Q: What chemical problem does this site pose for a binder?

A: The target, a nuclease from Enterobacteriaceae, presents a largely helical surface where tyrosines and aliphatic side chains mingle with arginines and polar groups. A binder must cover the greasy parts without stranding the polar ones. All structures and binding outcomes here come from computation, not measurement.

Q: The target sequence is: MKWGVIWALGVSCSVNADVTGKVVKILDGDTIEVLSGEQATRIRLNGIDAPEKDQPYGQRSRQYLTSLIGGKQVVAVGNKKDRYGRLLATINLNNQDVNGIQVYAGMAWAYRYQGRLTVERYGEYEQNAKSAKRGLWSQRDPIEPMKWRKYKGH

The starting 70-residue minibinder is: MSKAQKLIIEMAEILKRMLRGENEKELRKEFEKVFSEFMKEAKSGKDIFNLRIGLHAAIFEVSMELKEKQ

Predicted starting complex, target first:
């Protein structure tokens, strides 16, 4: 009875796994926090792998993401969590794929799991960034974040 | 690499030179010429989107360079 009024006032968004809210923290080039109501959700940008904070271009990748979405209202699309409990999501701003923008701008790698792209179209974006020497691809010998993490964890 | 992508790269390089304070009047004319050629090559909204990102990345790059030199 009363729940029908709640449905009419937009409760339909509660049956959708998407998180809509303000970007309140950018931790690095592929990790953010979005505040939806009073709930902060930590989000891992699906399909990309940004340089680590202590890696060359890590700060630049974070700063670029901040310039794109900092303090803005976004839609995080995804319903899976990683092993650390972060929501794996594609960030949409004005119907634009922010994850893809990070790759196209040369601020993140297209993520590969066991050699396979997890988001196929990001391979093309990555190749475009490489060819244009954008961002991290302007470096002589850029190191994959996974390999960088290995060096640091020895 | 497509011709549209090559033209995006060219426009981005011209824009960076202008932002660094080089021959702005001459570079604006060159930018407009390359942009006209790009519009003939653009096939979809995707090409326009890619141009916007390419130019935004170029602006960001130069702004970071200038900030770090202060």
């Amino acid at each position: 009875m009363k729940w029908g009024v709640i449905w009419a006032l937009g409760v339909s968004c509660s049956v959708n796994a998407d998180v809509t809210g303000k970007v309140v923290k950018i931790l690095d080039g592929d990790t953010i926090e979005v505040l939806s109501g009073e709930q902060a959700t930590r989000i891992r940008l699906n399909g990309i792998d940004a340089p680590e904070k202590d890696q060359p271009y890590g700060q630049r990748s974070r700063q670029y993401l901040t310039s794109l979405i900092g303090g803005k209202q976004v839609v995080a699309v995804g319903n899976k969590k990683d092993r650390y409990g972060r929501l794996l999501a594609t960030i949409n701003l004005n119907n634009q794929d922010v994850n893809g923008i990070q790759v196209y701008a040369g601020m993140a790698w297209a993520y590969r799991y066991q050699g396979r792209l997890t988001v196929e179209r990001y391979g093309e974006y990555e190749q475009n960034a490489k060819s244009a020497k954008r961002g991290l691809w302007s470096q002589r010998d850029p190191i994959e974040p996974m390999k960088w993490r290995k060096y640091k964890g020895h | 690499m497509s011709k549209a992508q090559k033209l995006i790269i060219e426009m981005a390089e011209i824009l960076k030179r202008m932002l660094r304070g080089e021959n702005e009047k001459e570079l604006r004319k060159e930018f407009e010429k390359v942009f006209s050629e790009f519009m003939k090559e653009a096939k979809s909204g995707k090409d326009i989107f890619n141009l916007r990102i390419g130019l935004h990345a170029a602006i960001f790059e130069v702004s970071m360079e200038l900030k770090e030199k202060q």

In the binder's third helix, Glu68 forms a salt bridge with target Arg60. Does Glu68 to Tyr help, hurt or do neither?

A: It is predicted to hurt. Tyr68 only grazes target Gln63, so the bulky ring probably finds little to lie against.

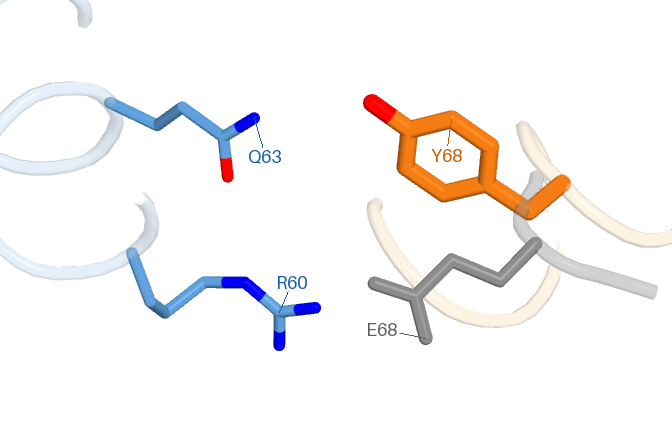
Glu68 to Tyr beside target Arg60 and Gln63, with the old side chain gray, the new one orange and target residues blue. These views use one predicted model apiece and draw its polar contacts as dashes; some don't hold up in repeat predictions, and the text doesn't count them.

Q: Gln5, in the binder's first helix, hydrogen-bonds to target Tyr104 and rests against Asn128. Does Gln5 to Asn hold on more tightly?

A: Seemingly not; the predicted grip stays similar. The shorter amide hardly reaches either partner, suggesting that the hydrogen bond contributes little.

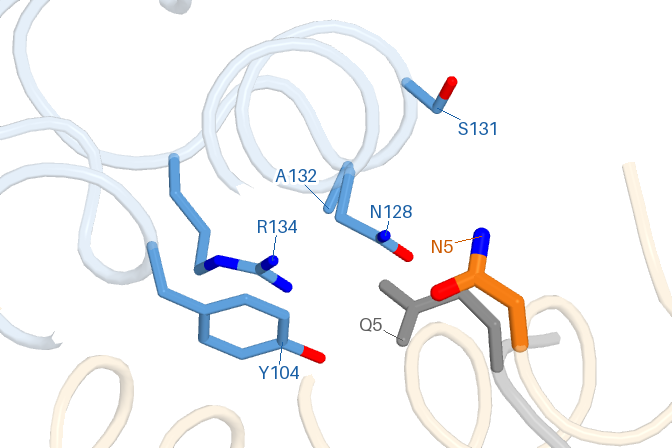
Gln5 to Asn near target Tyr104 and Asn128.

Q: Could Glu68 to Asp, shortening the binder's partner for target Arg60, give a tighter hold?

A: No, the modelled hold stays similar. Aspartate keeps the salt bridge, so the extra length seems unnecessary.

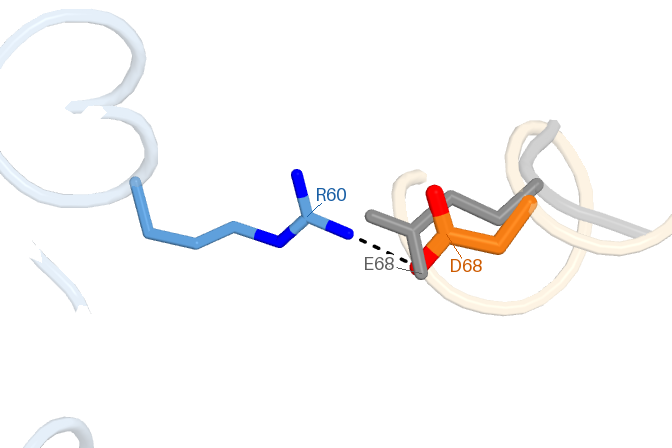
Glu68 to Asp beside target Arg60.

Q: Binder Met64, in the third helix, lies against target Arg60. Would Met64 to Leu compromise the hold?

A: Yes, it is predicted to. Leu64 still meets the arginine, but binder Phe60 loses contact with it. A branched side chain may fit less well here than a flexible, straight one.

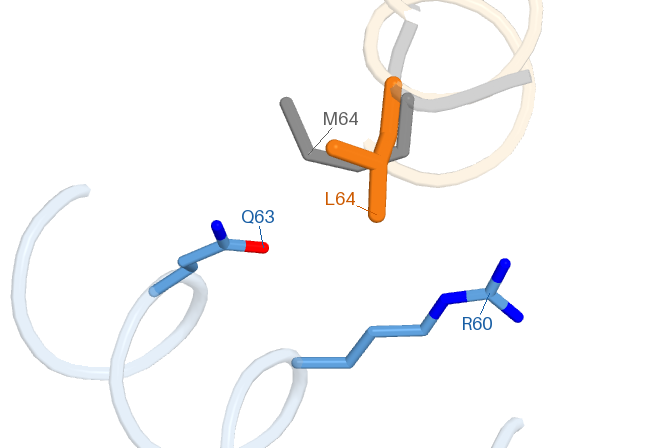
Met64 to Leu near target Arg60 and Gln63.

Q: Binder Met1, in the opening loop, touches target Ser131. Does Met1 to Tyr enhance affinity?

A: No, predicted affinity drops sharply. Tyr1 touches the same serine, so the contacts leave the loss unexplained.

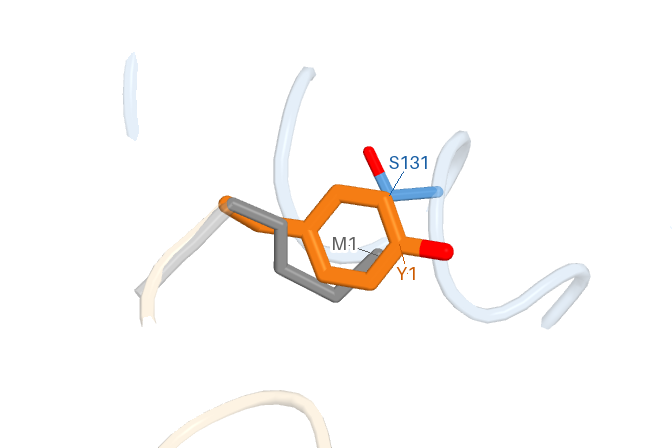
Met1 to Tyr beside target Ser131.

Q: Binder Lys46, in the third helix, has no consistent partner on the target. Could Lys46 to Glu cost some grip?

A: No, the predicted grip tightens, and this becomes the working design. Glu46 lies against target Tyr125 and hydrogen-bonds to it. A carboxylate is a good acceptor for a tyrosine hydroxyl, which probably explains the gain.

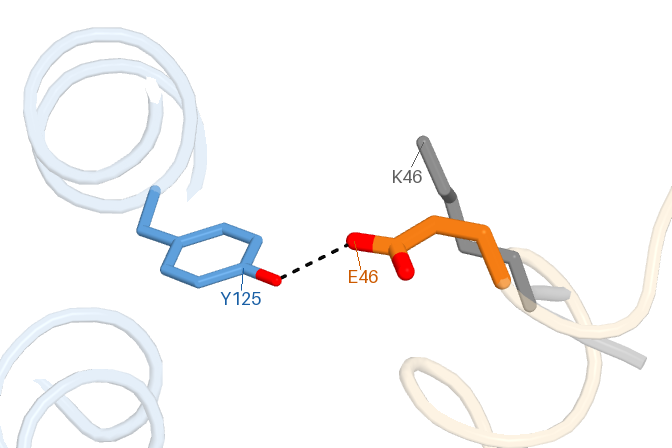
Lys46 to Glu beside target Tyr125.

Q: With Glu46 in place, binder Met1 still touches target Ser131. How does Met1 to Tyr rate now?

A: It hurts the prediction badly, and no reliable bound arrangement emerges. The chain's tip may accommodate a rigid ring poorly, though there are no dependable contacts to confirm that.

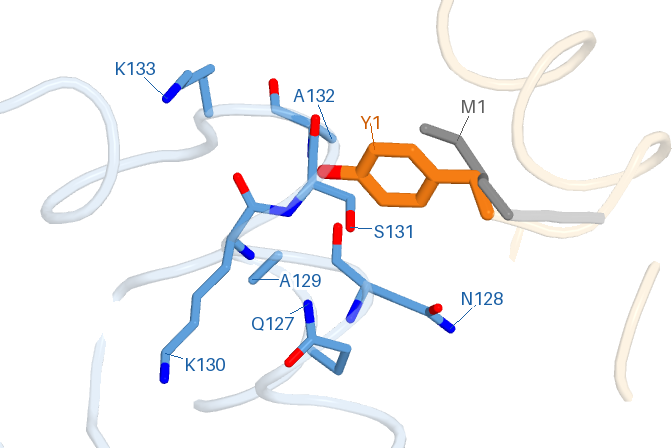
Met1 to Tyr, laid onto the earlier design's pose, near target Asn128, Ser131 and Ala132.

Q: Binder Ile53, midway along the third helix, sits against target Ile101 and Tyr104. Does Ile53 to Met hold more tightly?

A: Seemingly not; the modelled grip loosens. Met53 keeps both partners, while binder Asn50 gains a backbone hydrogen bond with target Tyr104 and binder Phe60 reaches target Ser67. The contacts do not explain the decline, but compact isoleucine may fit this greasy patch better.

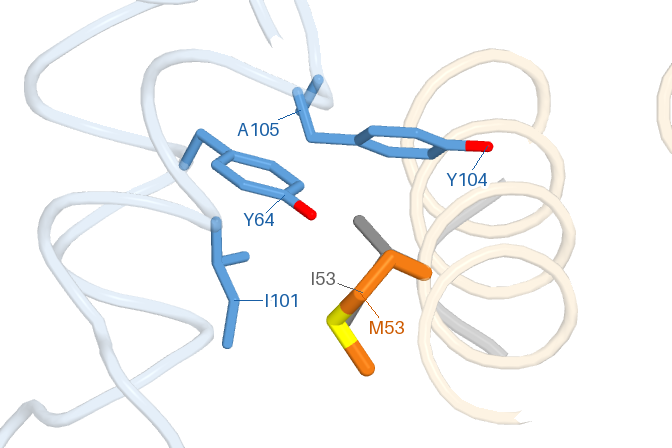
Ile53 to Met among target Tyr64, Ile101, Tyr104 and Ala105.

Q: Could Met64 to Gln, where the binder leans on target Arg60, tighten the hold?

A: No, the expected hold stays similar. Gln64 keeps that contact. Binder Phe60 again loses the arginine, so that loss alone is unlikely to explain leucine's result. Glutamine may be tolerated because its length and flexibility resemble methionine's.

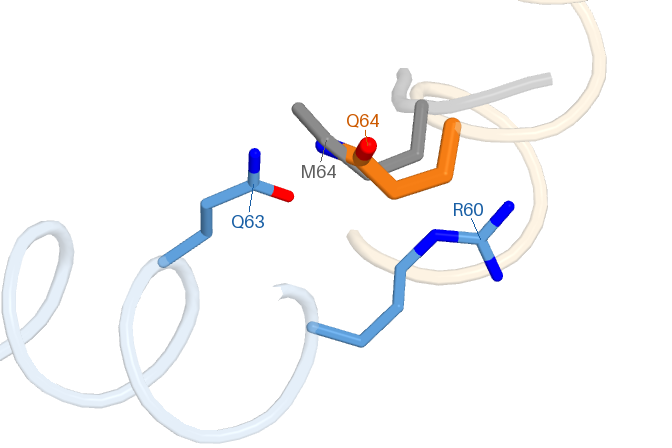
Met64 to Gln near target Arg60 and Gln63.

Q: Would Glu68 to Thr, replacing the binder's salt-bridge partner for target Arg60, compromise the hold?

A: Yes, severely, according to the prediction, which yields no trustworthy pose. Threonine branches right beside the backbone and may unsettle the end of the helix, but that is conjecture.

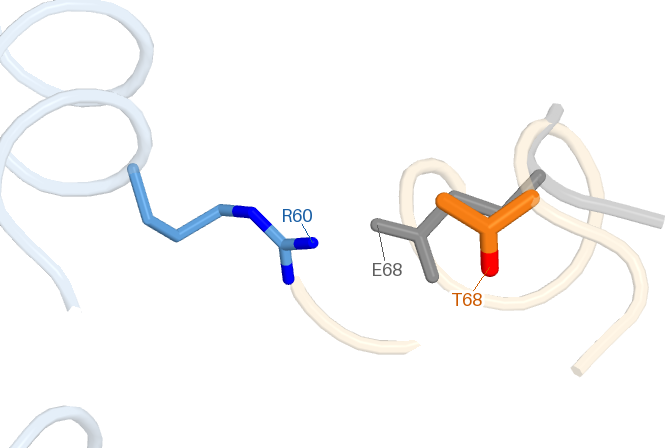
Glu68 to Thr, laid onto the earlier design's pose, beside target Arg60.

Q: Binder Asn50, in the third helix, rests on target Tyr104. Does Asn50 to Pro improve affinity over the working design?

A: No, computed affinity is greatly diminished. Pro50 still touches the tyrosine, but binder Gln5 loses contact with target Asn128. Proline lacks the backbone hydrogen that a helix uses, so it probably distorts the binding face.

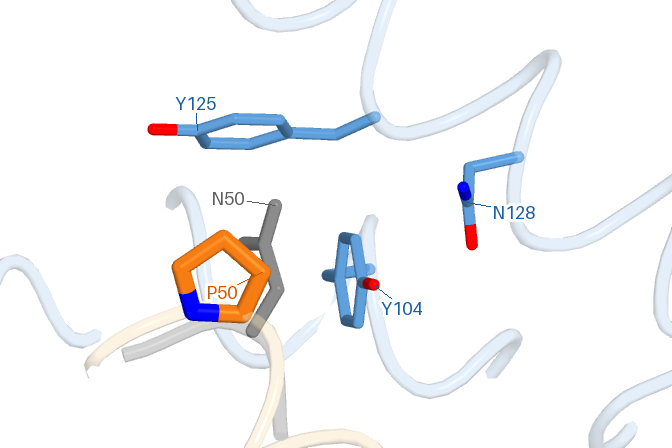
Asn50 to Pro near target Tyr104, Tyr125 and Asn128.

Q: Binder Phe60, in the third helix, nestles among target Arg60, Gln63, Tyr64 and Met107. Could Phe60 to Ser cost some grip?

A: Yes, the predicted grip loosens drastically, and no convincing complex forms. Small, polar serine presumably cannot cover the surface that the ring buries.

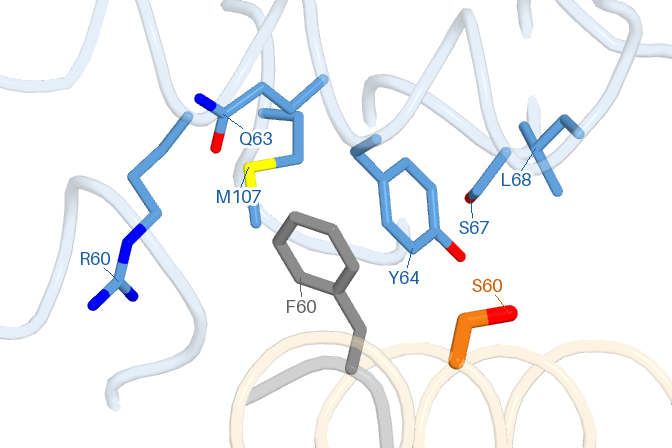
Phe60 to Ser among target Arg60, Gln63, Tyr64 and Met107.

Q: Binder Phe49, also in the third helix, contacts target Gln96 and Ile101. Is Phe49 to Leu helpful, harmful or neutral?

A: It is predicted to help, so the working design now carries Glu46 and Leu49. Leucine keeps only the contact with target Gln96, which offers no clear explanation for the gain.

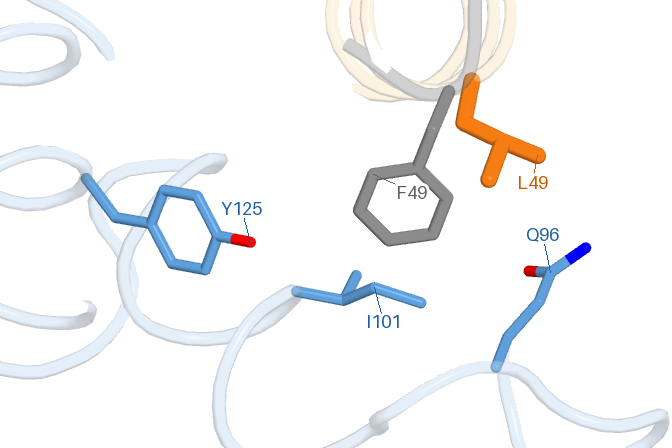
Phe49 to Leu near target Gln96, Ile101 and Tyr125.

Q: Does Asn50 to Leu, where the binder meets target Tyr104, hold on more tightly?

A: Seemingly yes; the modelled grip tightens, and Leu50 joins the working design. It touches target Tyr125 as well as Tyr104. A nonpolar side chain likely suits those rings better than an amide, and leucine, unlike proline, favors a helix.

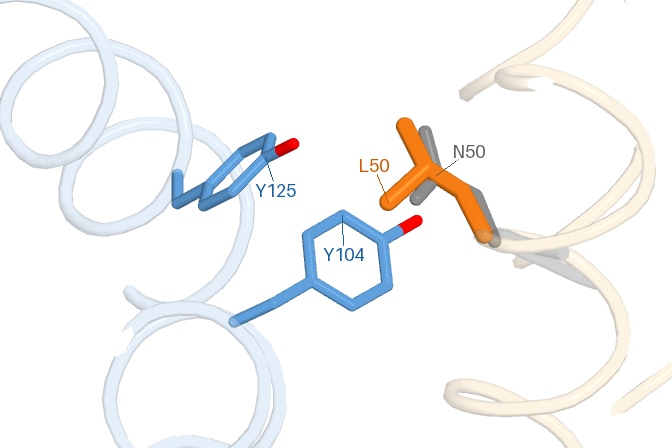
Asn50 to Leu beside target Tyr104 and Tyr125.

Q: Binder Leu49 touches target Gln96. Could reversing that replacement, Leu49 to Phe, give a tighter hold?

A: No, the computed hold stays similar, and Leu49 remains. The ring regains target Ile101, and binder Gln5 adds a hydrogen bond to target Asn128. Leucine's earlier advantage may depend on its neighbor, now Leu50.

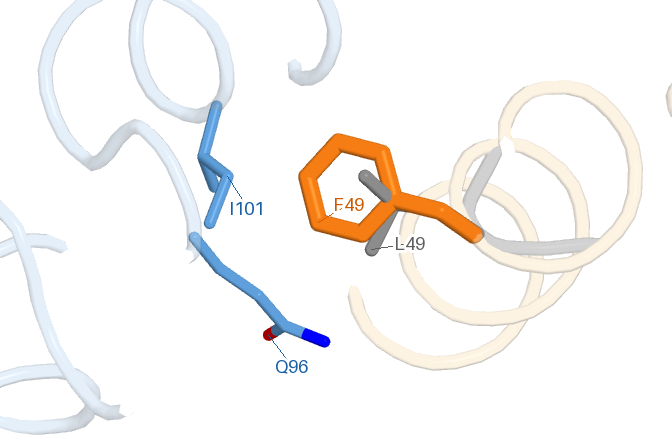
Leu49 to Phe near target Gln96 and Ile101.

Q: Binder Gly54, in the third helix, just brushes target Tyr104 and Arg134. Would Gly54 to Ala compromise the hold?

A: Unlikely; the predicted hold is about the same. Alanine is equally marginal against both residues, so there seems to be room for a methyl group but little reward.

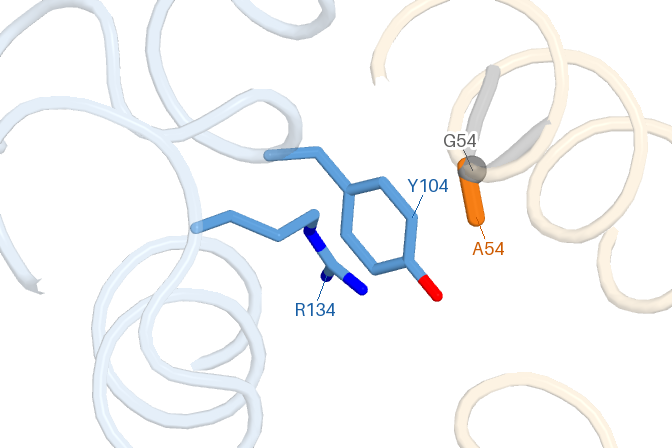
Gly54 to Ala near target Tyr104 and Arg134.

Q: Binder Gln5 hydrogen-bonds to target Tyr104 and lies against it and Asn128. Does Gln5 to Trp enhance affinity?

A: No, expected affinity is diminished. Trp5 leaves Tyr104 and spreads over target Arg121, Glu124, Tyr125 and Asn128, while binder Met1 shifts from target Ser131 to Asn128. Since asparagine is tolerated, bulk against this polar patch is a likelier cause than the missing hydrogen bond.

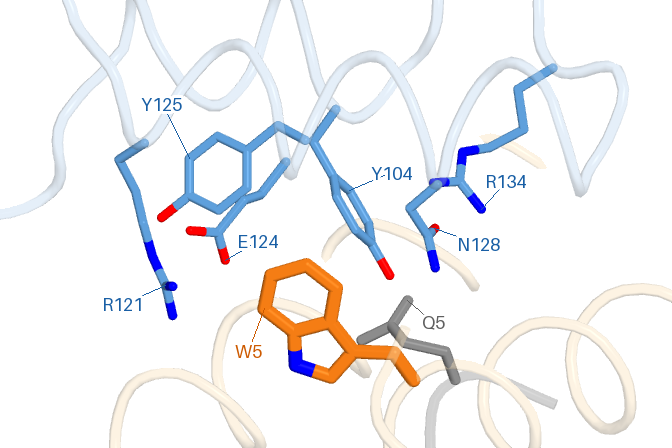
Gln5 to Trp among target Tyr104, Arg121, Glu124, Tyr125 and Asn128.

Q: Could Glu68 to Gln, removing the binder's charge opposite target Arg60, cost some grip?

A: No, the modelled grip stays as before, although Gln68 scarcely touches the arginine. The salt bridge thus appears dispensable, and the losses with tyrosine and threonine more plausibly reflect their shapes.

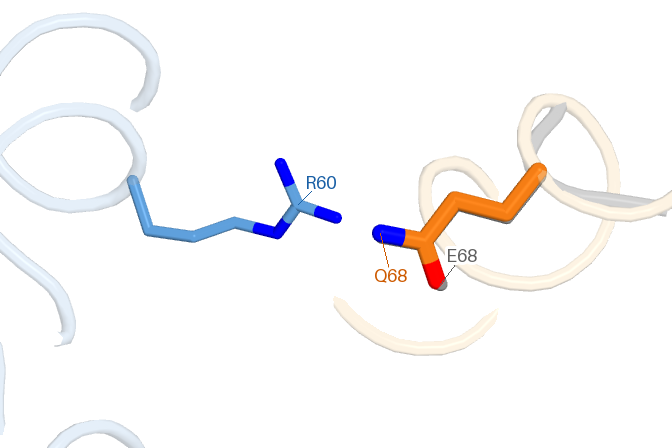
Glu68 to Gln beside target Arg60.

Q: Binder His56, in the third helix, lies against target Tyr64 and hydrogen-bonds to it. How does His56 to Trp rate?

A: It is predicted to hurt. Trp56 keeps the contact but loses the hydrogen bond, probably because the larger ring cannot place its nitrogen as histidine does.

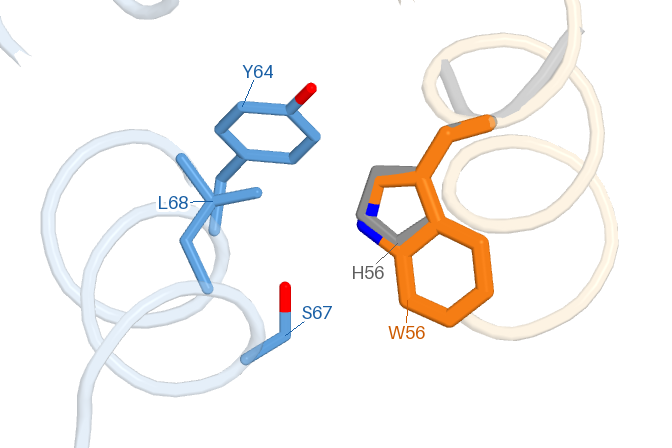
His56 to Trp near target Tyr64, Ser67 and Leu68.

Q: Which design is best overall?

A: The one combining Lys46 to Glu, Phe49 to Leu and Asn50 to Leu. It is predicted to bind far better than the start, with a confidently modelled interface in which Glu46 also forms a salt bridge with target Arg121.

Its sequence is: MSKAQKLIIEMAEILKRMLRGENEKELRKEFEKVFSEFMKEAKSGEDILLLRIGLHAAIFEVSMELKEKQ

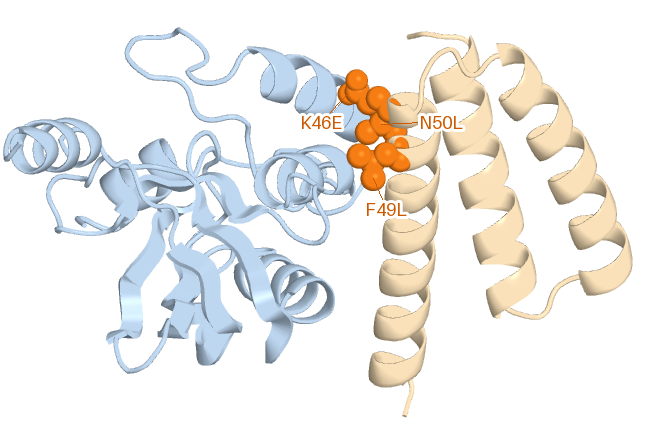
The final complex, with the target pale blue, the binder pale orange and side chains that differ from the start as orange spheres.

Q: What does this target want from a binder?

A: The predictions favor an interface carried mainly by the binder's third helix. They favor a large nonpolar ring, Phe60, against target Tyr64 and Met107, compact Ile53 against target Ile101 and Tyr104, and His56 hydrogen-bonding to target Tyr64. Leu50 should meet the target's Tyr104 and Tyr125, with an acid at binder position 46 facing target Tyr125 and Arg121.

Other binder positions allow some choice. Position 49 takes leucine or phenylalanine once Leu50 is present, 54 takes glycine or alanine, 64 suits flexible methionine or glutamine, and 5 accepts either amide. Position 68 takes glutamate, aspartate or glutamine.

The predictions disfavor bulky aromatic replacements at binder positions 1, 5, 56 and 68, along with proline at 50, methionine at 53, serine at 60, leucine at 64 and threonine at 68. Throughout, a side chain's fit appears to matter more than how many neighbors it touches.